# A nanobody against a Pseudoalteromonas methyltransferase domain

The surface covered by this nanobody was a short helical stretch of the target, together with the neighbouring strands and loops. The helix offered tyrosines, a proline and an alanine, while the strands mixed leucines with charged side chains. The target was a methyltransferase type 12 domain-containing protein from Pseudoalteromonas, possibly just one domain of it.

Target sequence: MAAQYYENNALKLAKIYQSHCFESLHANWLAYLEPYLTIKGMSFLDIGAGAGRDAKFIVENVEQAQVVAVEPVSSLNRLGQAYTRDLPINWYRDELPCLYEVKKHCEQFDVILVSSVFNYLDTHACVQALLTIRSLLKPKGLLIVKLRHCVDKEELSKRGLTNVDAGEFTARAKEADLVCEKVTALEDDAQGRVHTKWQTLLFTPI

Starting nanobody, a 114-residue VHH: QVQLVESGGGLVQAGGSLRLSCAASGSISSKAVRGWYRQAPGKQRELVAAILFGDTIKYADSVKGRFTLSRDNAKNTVYLQMNSLKPEDTAVYYCNVVENRRYWGQGTQVTVSS

In silico complex, binder last:
């Protein structure tokens, strides 16, 4: 588990995460999300919420949104709660593959975002996580998965990351009754890290 | 490159009906998100209806039960059937397609007189 890196660097990372706006970071797939943002009372789950940037955007842009944010790294979770303290966001210290607290306290969601979390999971945990996510997704829901692709072995080791092949991931998701609707092109990293690319995958439940 | 052409707008009395069409030229996958937005004078553009992934259709609350979105994949066309029209429905209606990026039509005026 790479939690030690994130605990040791939480303030620095939180400032970086909060410095980028949702719209510019997610420009290549935001248009697919926009119709969901019109759902009054839309329920949103942010898995790997970090310092709260994405959860903040949703609660501020969706009328009566029901936002749940999950971050297992204790210091990031506290910084995210502070960042969003006056907003109606339910924070949990919880993690994939199980999401015990979410399952205990929540029903299903219209939209689930999983940003850079699958890169920390081995194959067994990935399959279990996909089954968990499927159980939490409403029948007409949208799953958004952001994958990090990095060729720098020192960066991967430092963060505890493993590259995830989109084709293999999509095949595993299909076995959990999640149909891949869109795979974006690789994107440059907003922080300018030349060895890091991003890719977003969109899924719907069967 | 996708081009969108709207048709079917016009002037109609309150309680009347109109059917908007949006024909797309160019290559659009069957998984493209398609729909309609509208913009009334002095207001922001708002979603009217969209066909999402998995053939889920989303309607704005203000048009539910009155408007019906449909498509004809063979003709590469989406339709918006607008019934029980109200003066509040007066706006420019824009066809919208999302396929890696967002595409807009030029818009078609709908005017509902009392």

Residues are numbered sequentially along each chain, with no antibody scheme applied. Every structure here, and every gain, loss or tie in binding, was a computational estimate rather than a measurement.

In the starting model, the nanobody's CDR3 met the target helix at A31, Y32 and E34, and CDR1 reached both Y32 and the strand carrying E181. CDR2 stretched from the target's P35, Y36 and I39 across to K140 and the strands, while framework residue L47 also rested on the helix. Each mutant was built on the parent sequence, meaning the best design up to that point, and compared with it.

## CDR3 and the polar rim

In the first mutant, V98→L lowered predicted binding. The nanobody's V98, in CDR3, had sat against the target's A31 and Y32, but with leucine the complex could not be modelled reliably. Leucine is just as hydrophobic but reaches farther and branches differently, so the likely difficulty was fit against the helix. The parent sequence kept its valine.

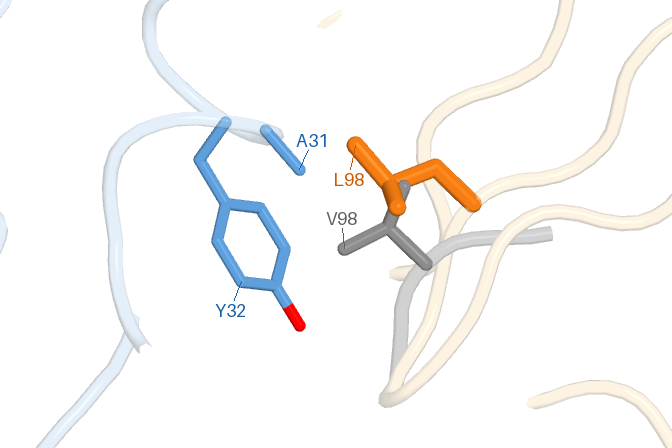
The V98→L swap near target A31 and Y32, with the old side chain in gray, the new one in orange and target residues in blue. Here and below, any dashes link polar atoms that lie close in one sampled model; some don't hold up in repeat predictions, and the text doesn't count them.

Introducing T56→V/R102→S gave an improvement in predicted binding. In CDR2, valine lay against the target's K140 as threonine had, and may have suited the hydrocarbon stem of that lysine better. In CDR3, R102 had leaned on the target's A31 and formed a salt bridge with E34, whereas serine only grazed A31. The nanobody's F53 also lost contact with target L142 and T204. A list of lost contacts hardly explains a gain, and neither swap could be credited alone, but the bridge to E34 appeared dispensable. Both swaps entered the parent sequence.

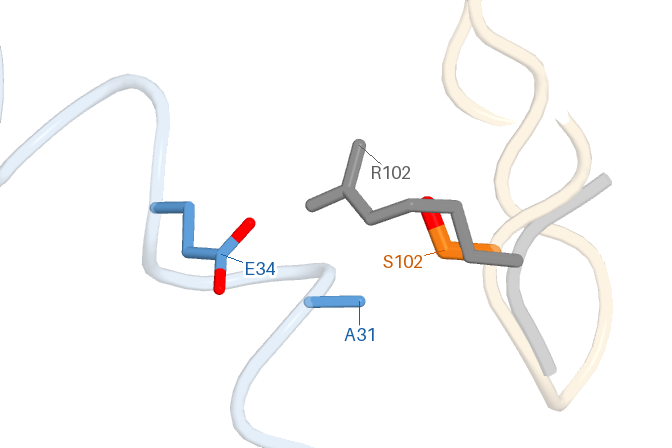
The R102→S swap beside target A31 and E34.

With K31→E/N100→S, recognition of the target was predicted to deteriorate sharply. The nanobody's K31, in CDR1, had formed a salt bridge with target E181, which the new glutamate hardly reached. In CDR3, serine preserved the backbone hydrogen bond between position 100 and target Y32, but lost the bond that asparagine had made to K182. Placing one acid near another could have been costly, as could shortening the polar side chain. The mutant did not separate these possibilities, and it was set aside.

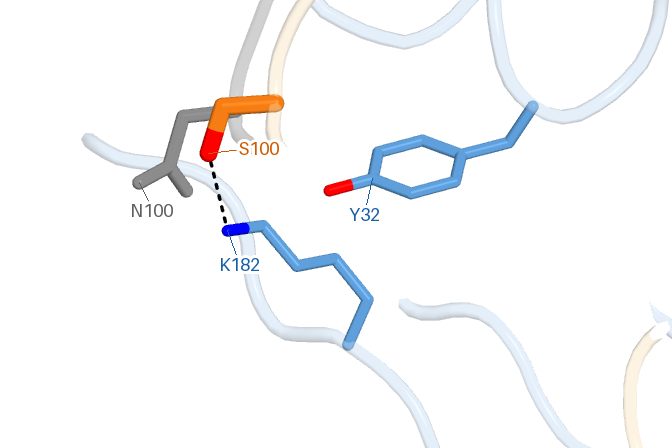
The N100→S swap with target Y32 and K182.

## CDR2 between the helix and the strands

K58→F greatly weakened the modelled interaction in this parent sequence. The nanobody's K58 had rested against target I39, and the phenylalanine mutant had no dependable bound arrangement to inspect. An aromatic ring is ordinarily a reasonable neighbour for isoleucine, so the contacts offered no clear explanation. Lysine stayed for the next mutant.

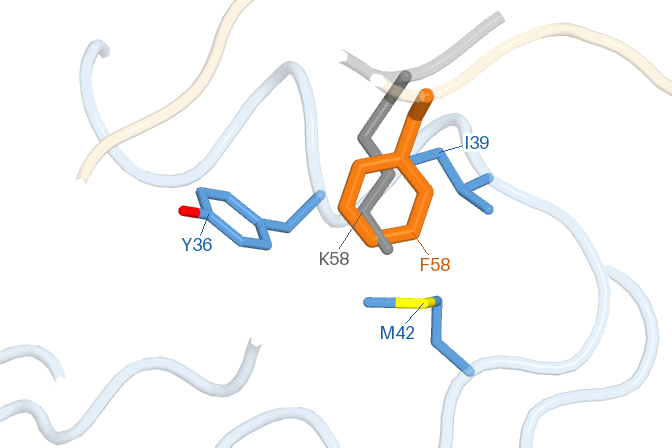
The K58→F swap near target Y36, I39 and M42.

Binding was next estimated for F53→L, which helped. The nanobody's F53 had touched Y32 on the target helix and E181 and L202 on the strands, and leucine reached the same residues. Nearby, the nanobody's A50 lost its contact with target P35. The site evidently did not require an aromatic ring, and a compact, branched side chain may have settled more comfortably between helix and strands. L53 joined V56 and S102 in the parent sequence.

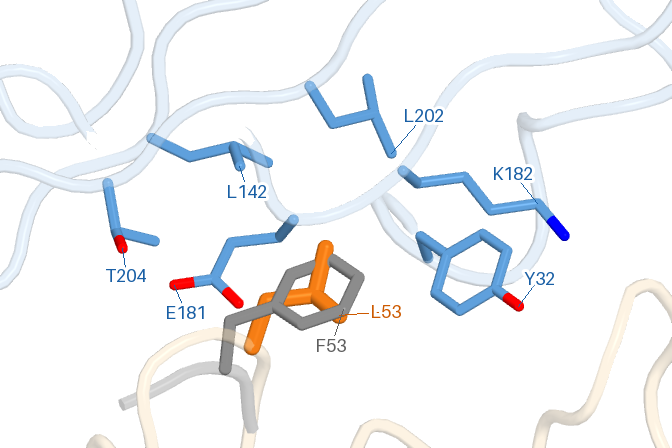
The F53→L swap among target Y32, L142, E181, K182, L202 and T204.

The L52→V mutant came out as probably a much looser binder than the parent sequence. The nanobody's L52 had covered target P35 and Y36, whose rings make a good surface for a nonpolar side chain. With valine, no trustworthy complex emerged. Being shorter and branched close to the backbone, it presumably could not cover that surface as leucine did, and it was not kept.

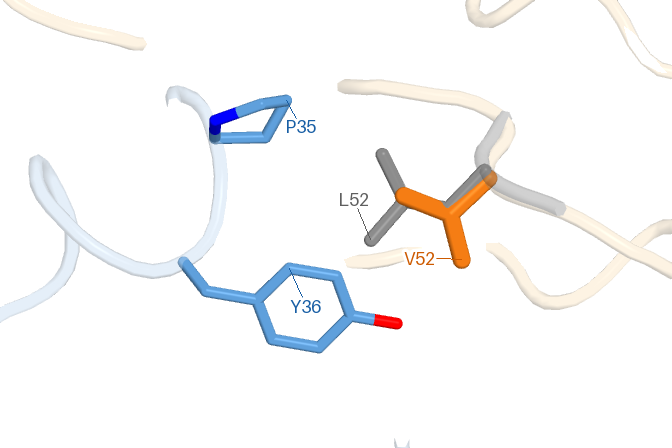
The L52→V swap by target P35 and Y36, with the mutant laid onto the earlier design's pose.

Here G54→T/S102→L lowered predicted binding a long way. The nanobody's G54, in CDR2, had only brushed target E181 and T204, and S102 had only brushed A31. Both swaps added bulk at these marginal contacts, and the mutant's position on the target became uncertain. Threonine might have crowded the strands or disturbed a turn that needed glycine, or leucine might have been awkward beside the helix. The pair was dropped without either being singled out.

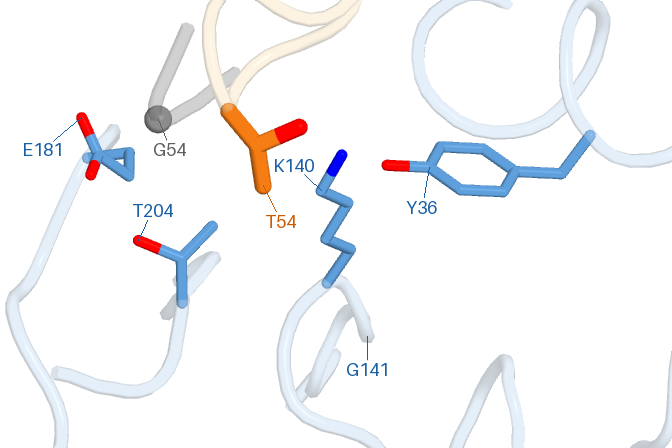
The G54→T swap near target Y36, K140, E181 and T204.

Putting in L52→E brought a steep decline in expected binding. The nanobody's leucine contacts with target P35 and Y36 gave way to a complex too uncertain to interpret. Glutamate has enough reach, but would probably have pressed a charge against largely nonpolar rings. Taken with the valine mutant, this suggested that position 52 needed both leucine's shape and its hydrophobicity, and leucine remained.

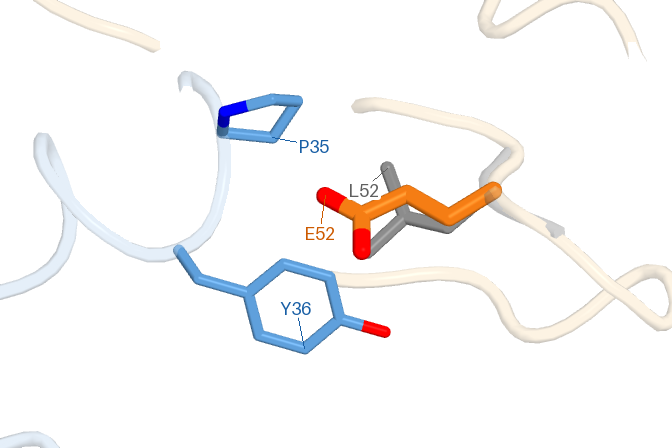
The L52→E swap by target P35 and Y36, with the mutant superimposed on the earlier design's pose.

## The loops around target Y32

When V98→P/R101→M was made, computed recognition of the target deteriorated severely. In CDR3, V98 had been in contact with target A31 and Y32, while R101 had no consistent partner on the target. The mutant could not be placed with any assurance. Proline removes a backbone NH and restricts the chain, which could have reshaped the loop, although a contribution from losing the arginine could not be excluded. Neither swap was retained.

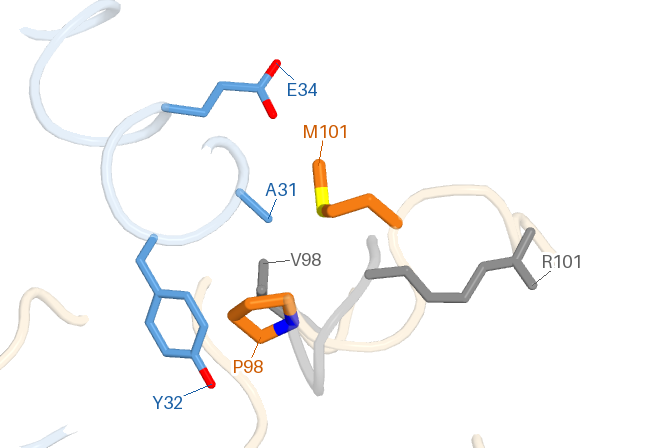
The V98→P/R101→M swaps near target A31, Y32 and E34.

The thing to know about E99→L is that it weakened the predicted interaction considerably. The nanobody's E99 had made only glancing contact with target Y32, and leucine did no more. Over in CDR1, K31 stopped lying closely against target E181. These small changes did not account well for so large a drop. The glutamate may have helped organise the nanobody's own loops, and it stayed in the parent sequence.

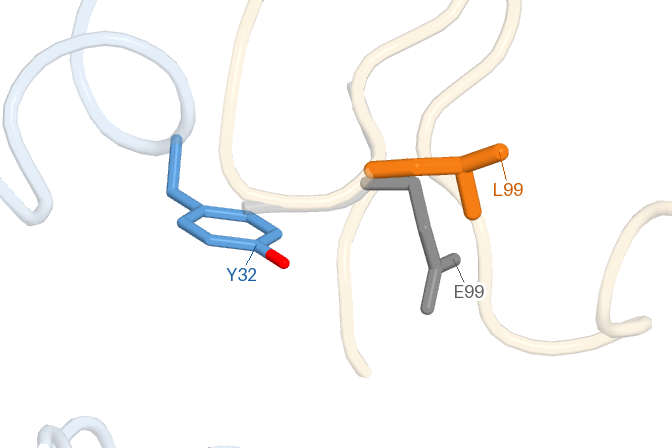
The E99→L swap beside target Y32.

Binding was then predicted for V33→M/S102→F, which hurt it badly. V33, in the nanobody's CDR1, had sat against target Y32, and S102 lay at the fringe of A31. With both enlarged, there was no convincing model of the complex. Methionine may have overfilled the space by the tyrosine. This was also another unfavorable mutant with a large hydrophobe at 102, but that change had never been made alone, so the blame remained unassigned. Both positions were left as they were.

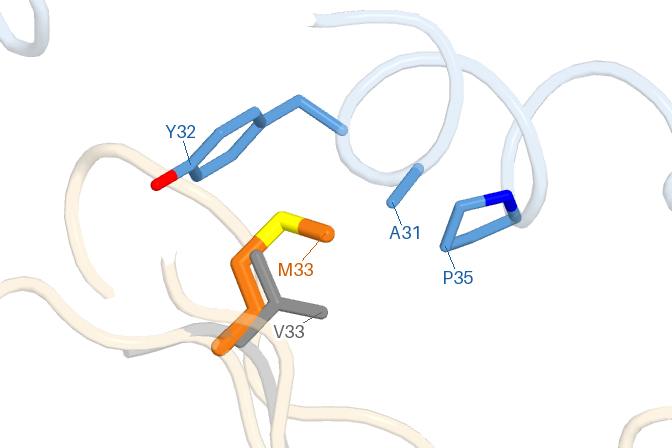
The V33→M swap near target A31, Y32 and P35.

For V98→P/N100→D, the estimate was a far looser binder than the parent sequence. The nanobody's V98 had met target A31 and Y32, and N100 had hydrogen-bonded to Y32 and K182. None of these contacts could be assessed in the poorly defined mutant complex. Aspartate might seem a natural partner for K182, but it arrived with a proline that may have distorted CDR3, so its own effect was unknown. The mutant was discarded.

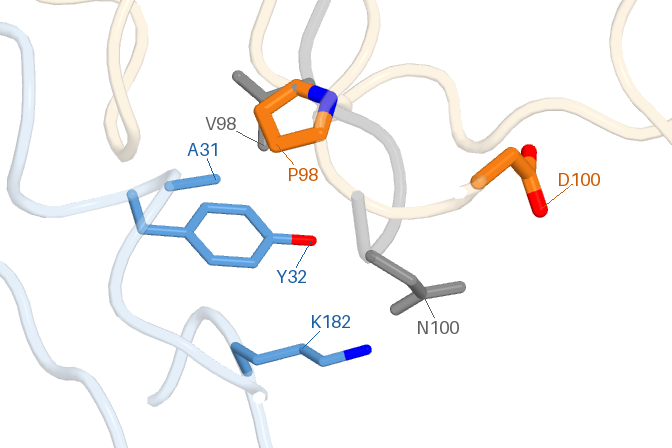
The V98→P/N100→D swaps with target A31, Y32 and K182.

## The patches at target I39 and E181

Here K58→G cut predicted binding heavily. In the current parent sequence, the nanobody's K58 lay along target Y36, I39 and M42, a broader patch than it had touched earlier. Glycine left the binding mode unresolved. The lysine's hydrocarbon stem had probably been serving as a nonpolar contact, and glycine would have removed that while loosening the backbone. The swap went no further.

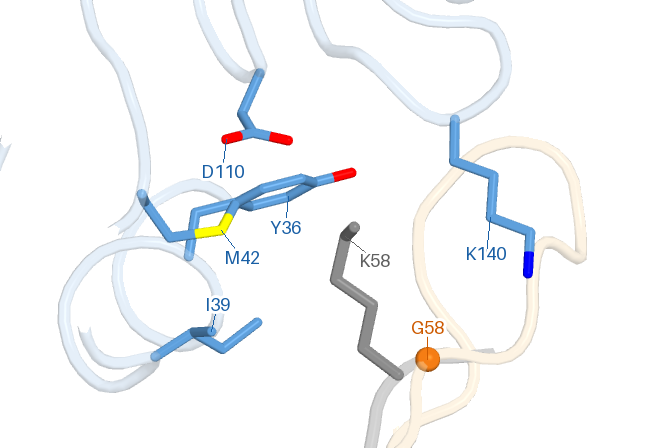
The K58→G swap near target Y36, I39, M42, D110 and K140.

Introducing L53→K/V98→M produced a large decline in computed binding. The nanobody's L53 had contacted target Y32, E181 and L202, and V98 had contacted A31 and Y32, but the mutant found no well-supported placement. Lysine could in principle have paired with E181, though at the price of putting a charge beside Y32 and L202. Methionine, like leucine before it, may have been too long for position 98. Either could have been responsible, and neither was adopted.

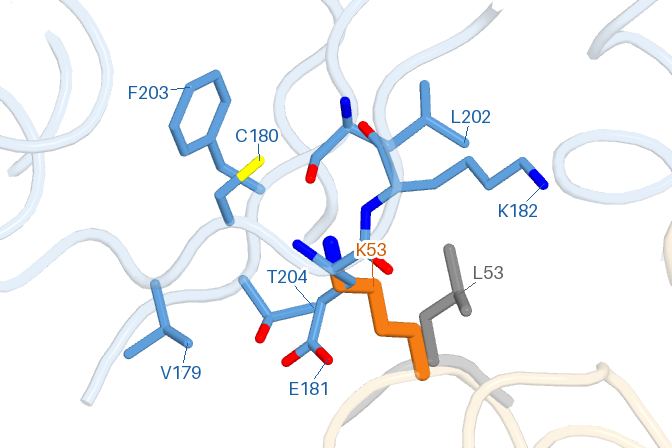
The L53→K swap near target E181, K182, L202 and T204, with the mutant laid onto the earlier design's pose.

With L53→M alone, recognition of the target was expected to deteriorate markedly. Methionine kept the contacts with target Y32, E181 and L202 and added K182, while the nanobody's G54 gained a backbone hydrogen bond to E181. The contacts therefore did not explain the result. A flexible, unbranched chain may have fitted less snugly than leucine, and touching more of the target was clearly no guarantee of a better prediction. L53 was retained.

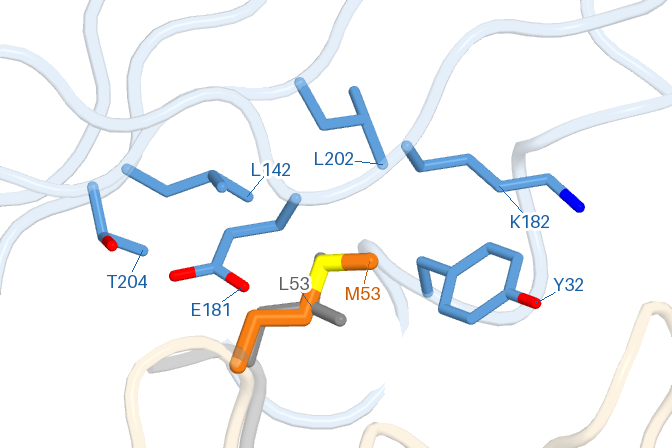
The L53→M swap among target Y32, L142, E181, K182, L202 and T204.

K31→I left the predicted interaction about where it was. The nanobody's K31 had lain against target E181 and formed a salt bridge with it, whereas isoleucine scarcely touched it. The bridge thus seemed to contribute little overall, as is common for ion pairs exposed to water. By inference, the earlier K31→E/N100→S result owed more to charge repulsion or the change at 100 than to the missing bridge. With nothing gained, the parent sequence kept lysine.

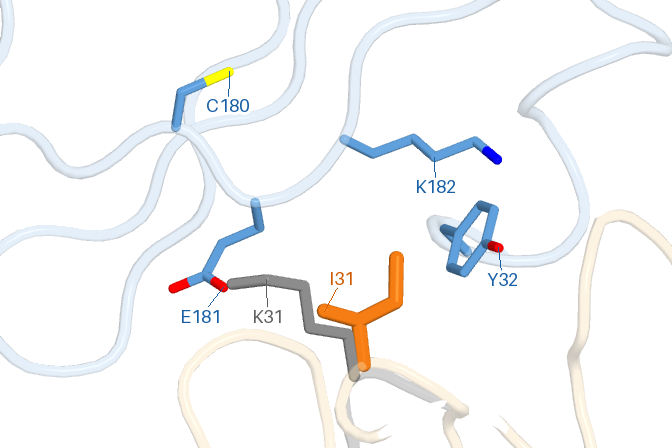
The K31→I swap near target Y32, C180, E181 and K182.

Binding was estimated again for K58→F, and this time the swap helped. The nanobody's lysine had touched target Y36, I39 and M42, while phenylalanine rested on I39 only, perhaps making a firmer hydrophobic contact. The same swap had fared very poorly before, and the only sequence difference between the two backgrounds was F53→L. Leucine at 53 may have let CDR2 sit in a way that accommodated the ring, though the contacts did not establish this. F58 was carried forward.

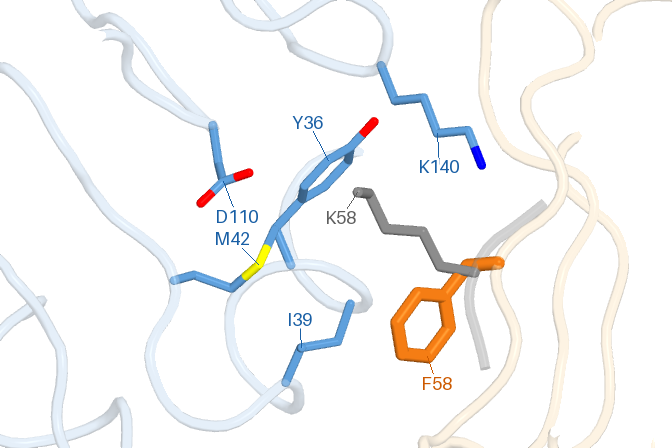
The K58→F swap in the L53 background, near target Y36, I39, M42, D110 and K140.

## The interface as a whole

The best design carried F53→L/T56→V/K58→F/R102→S. It was predicted to bind far better than the starting nanobody, and its interface was modelled with confidence.

Final sequence: QVQLVESGGGLVQAGGSLRLSCAASGSISSKAVRGWYRQAPGKQRELVAAILLGDVIFYADSVKGRFTLSRDNAKNTVYLQMNSLKPEDTAVYYCNVVENRSYWGQGTQVTVSS

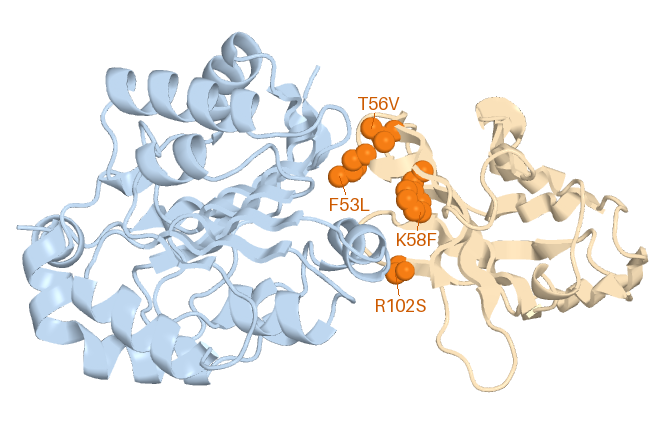
The whole final complex, with the target in pale blue, the nanobody in pale orange and the side chains that differ from the start as orange spheres.

The predictions favored closely fitted nonpolar side chains along the target helix. On the nanobody, that meant valines at 33 and 98 around target Y32, leucine at 52 over P35 and Y36, and leucine at 53 between Y32 and the strands. L47, which was never varied, lay against target P35 and I39. Phenylalanine at 58 suited I39, but only once L53 was present, and valine at 56 by target K140 was favored together with serine at 102.

Among the polar positions, the predictions supported keeping the nanobody's N100, with its hydrogen bonds to target Y32 and K182, and E99, despite its slight contact. The salt bridges to target E34 and E181 appeared optional. The swaps to avoid on their own were valine or glutamate at 52, methionine at 53, glycine at 58 and leucine at 98 or 99. Proline or methionine at 98, aspartate or serine at 100, glutamate at 31, lysine at 53 and extra bulk at 33, 54 or 102 were disfavored only in pairs, so those cautions were less certain. Overall, the models favored hydrophobic side chains of the right shape over additional contacts or charge pairs.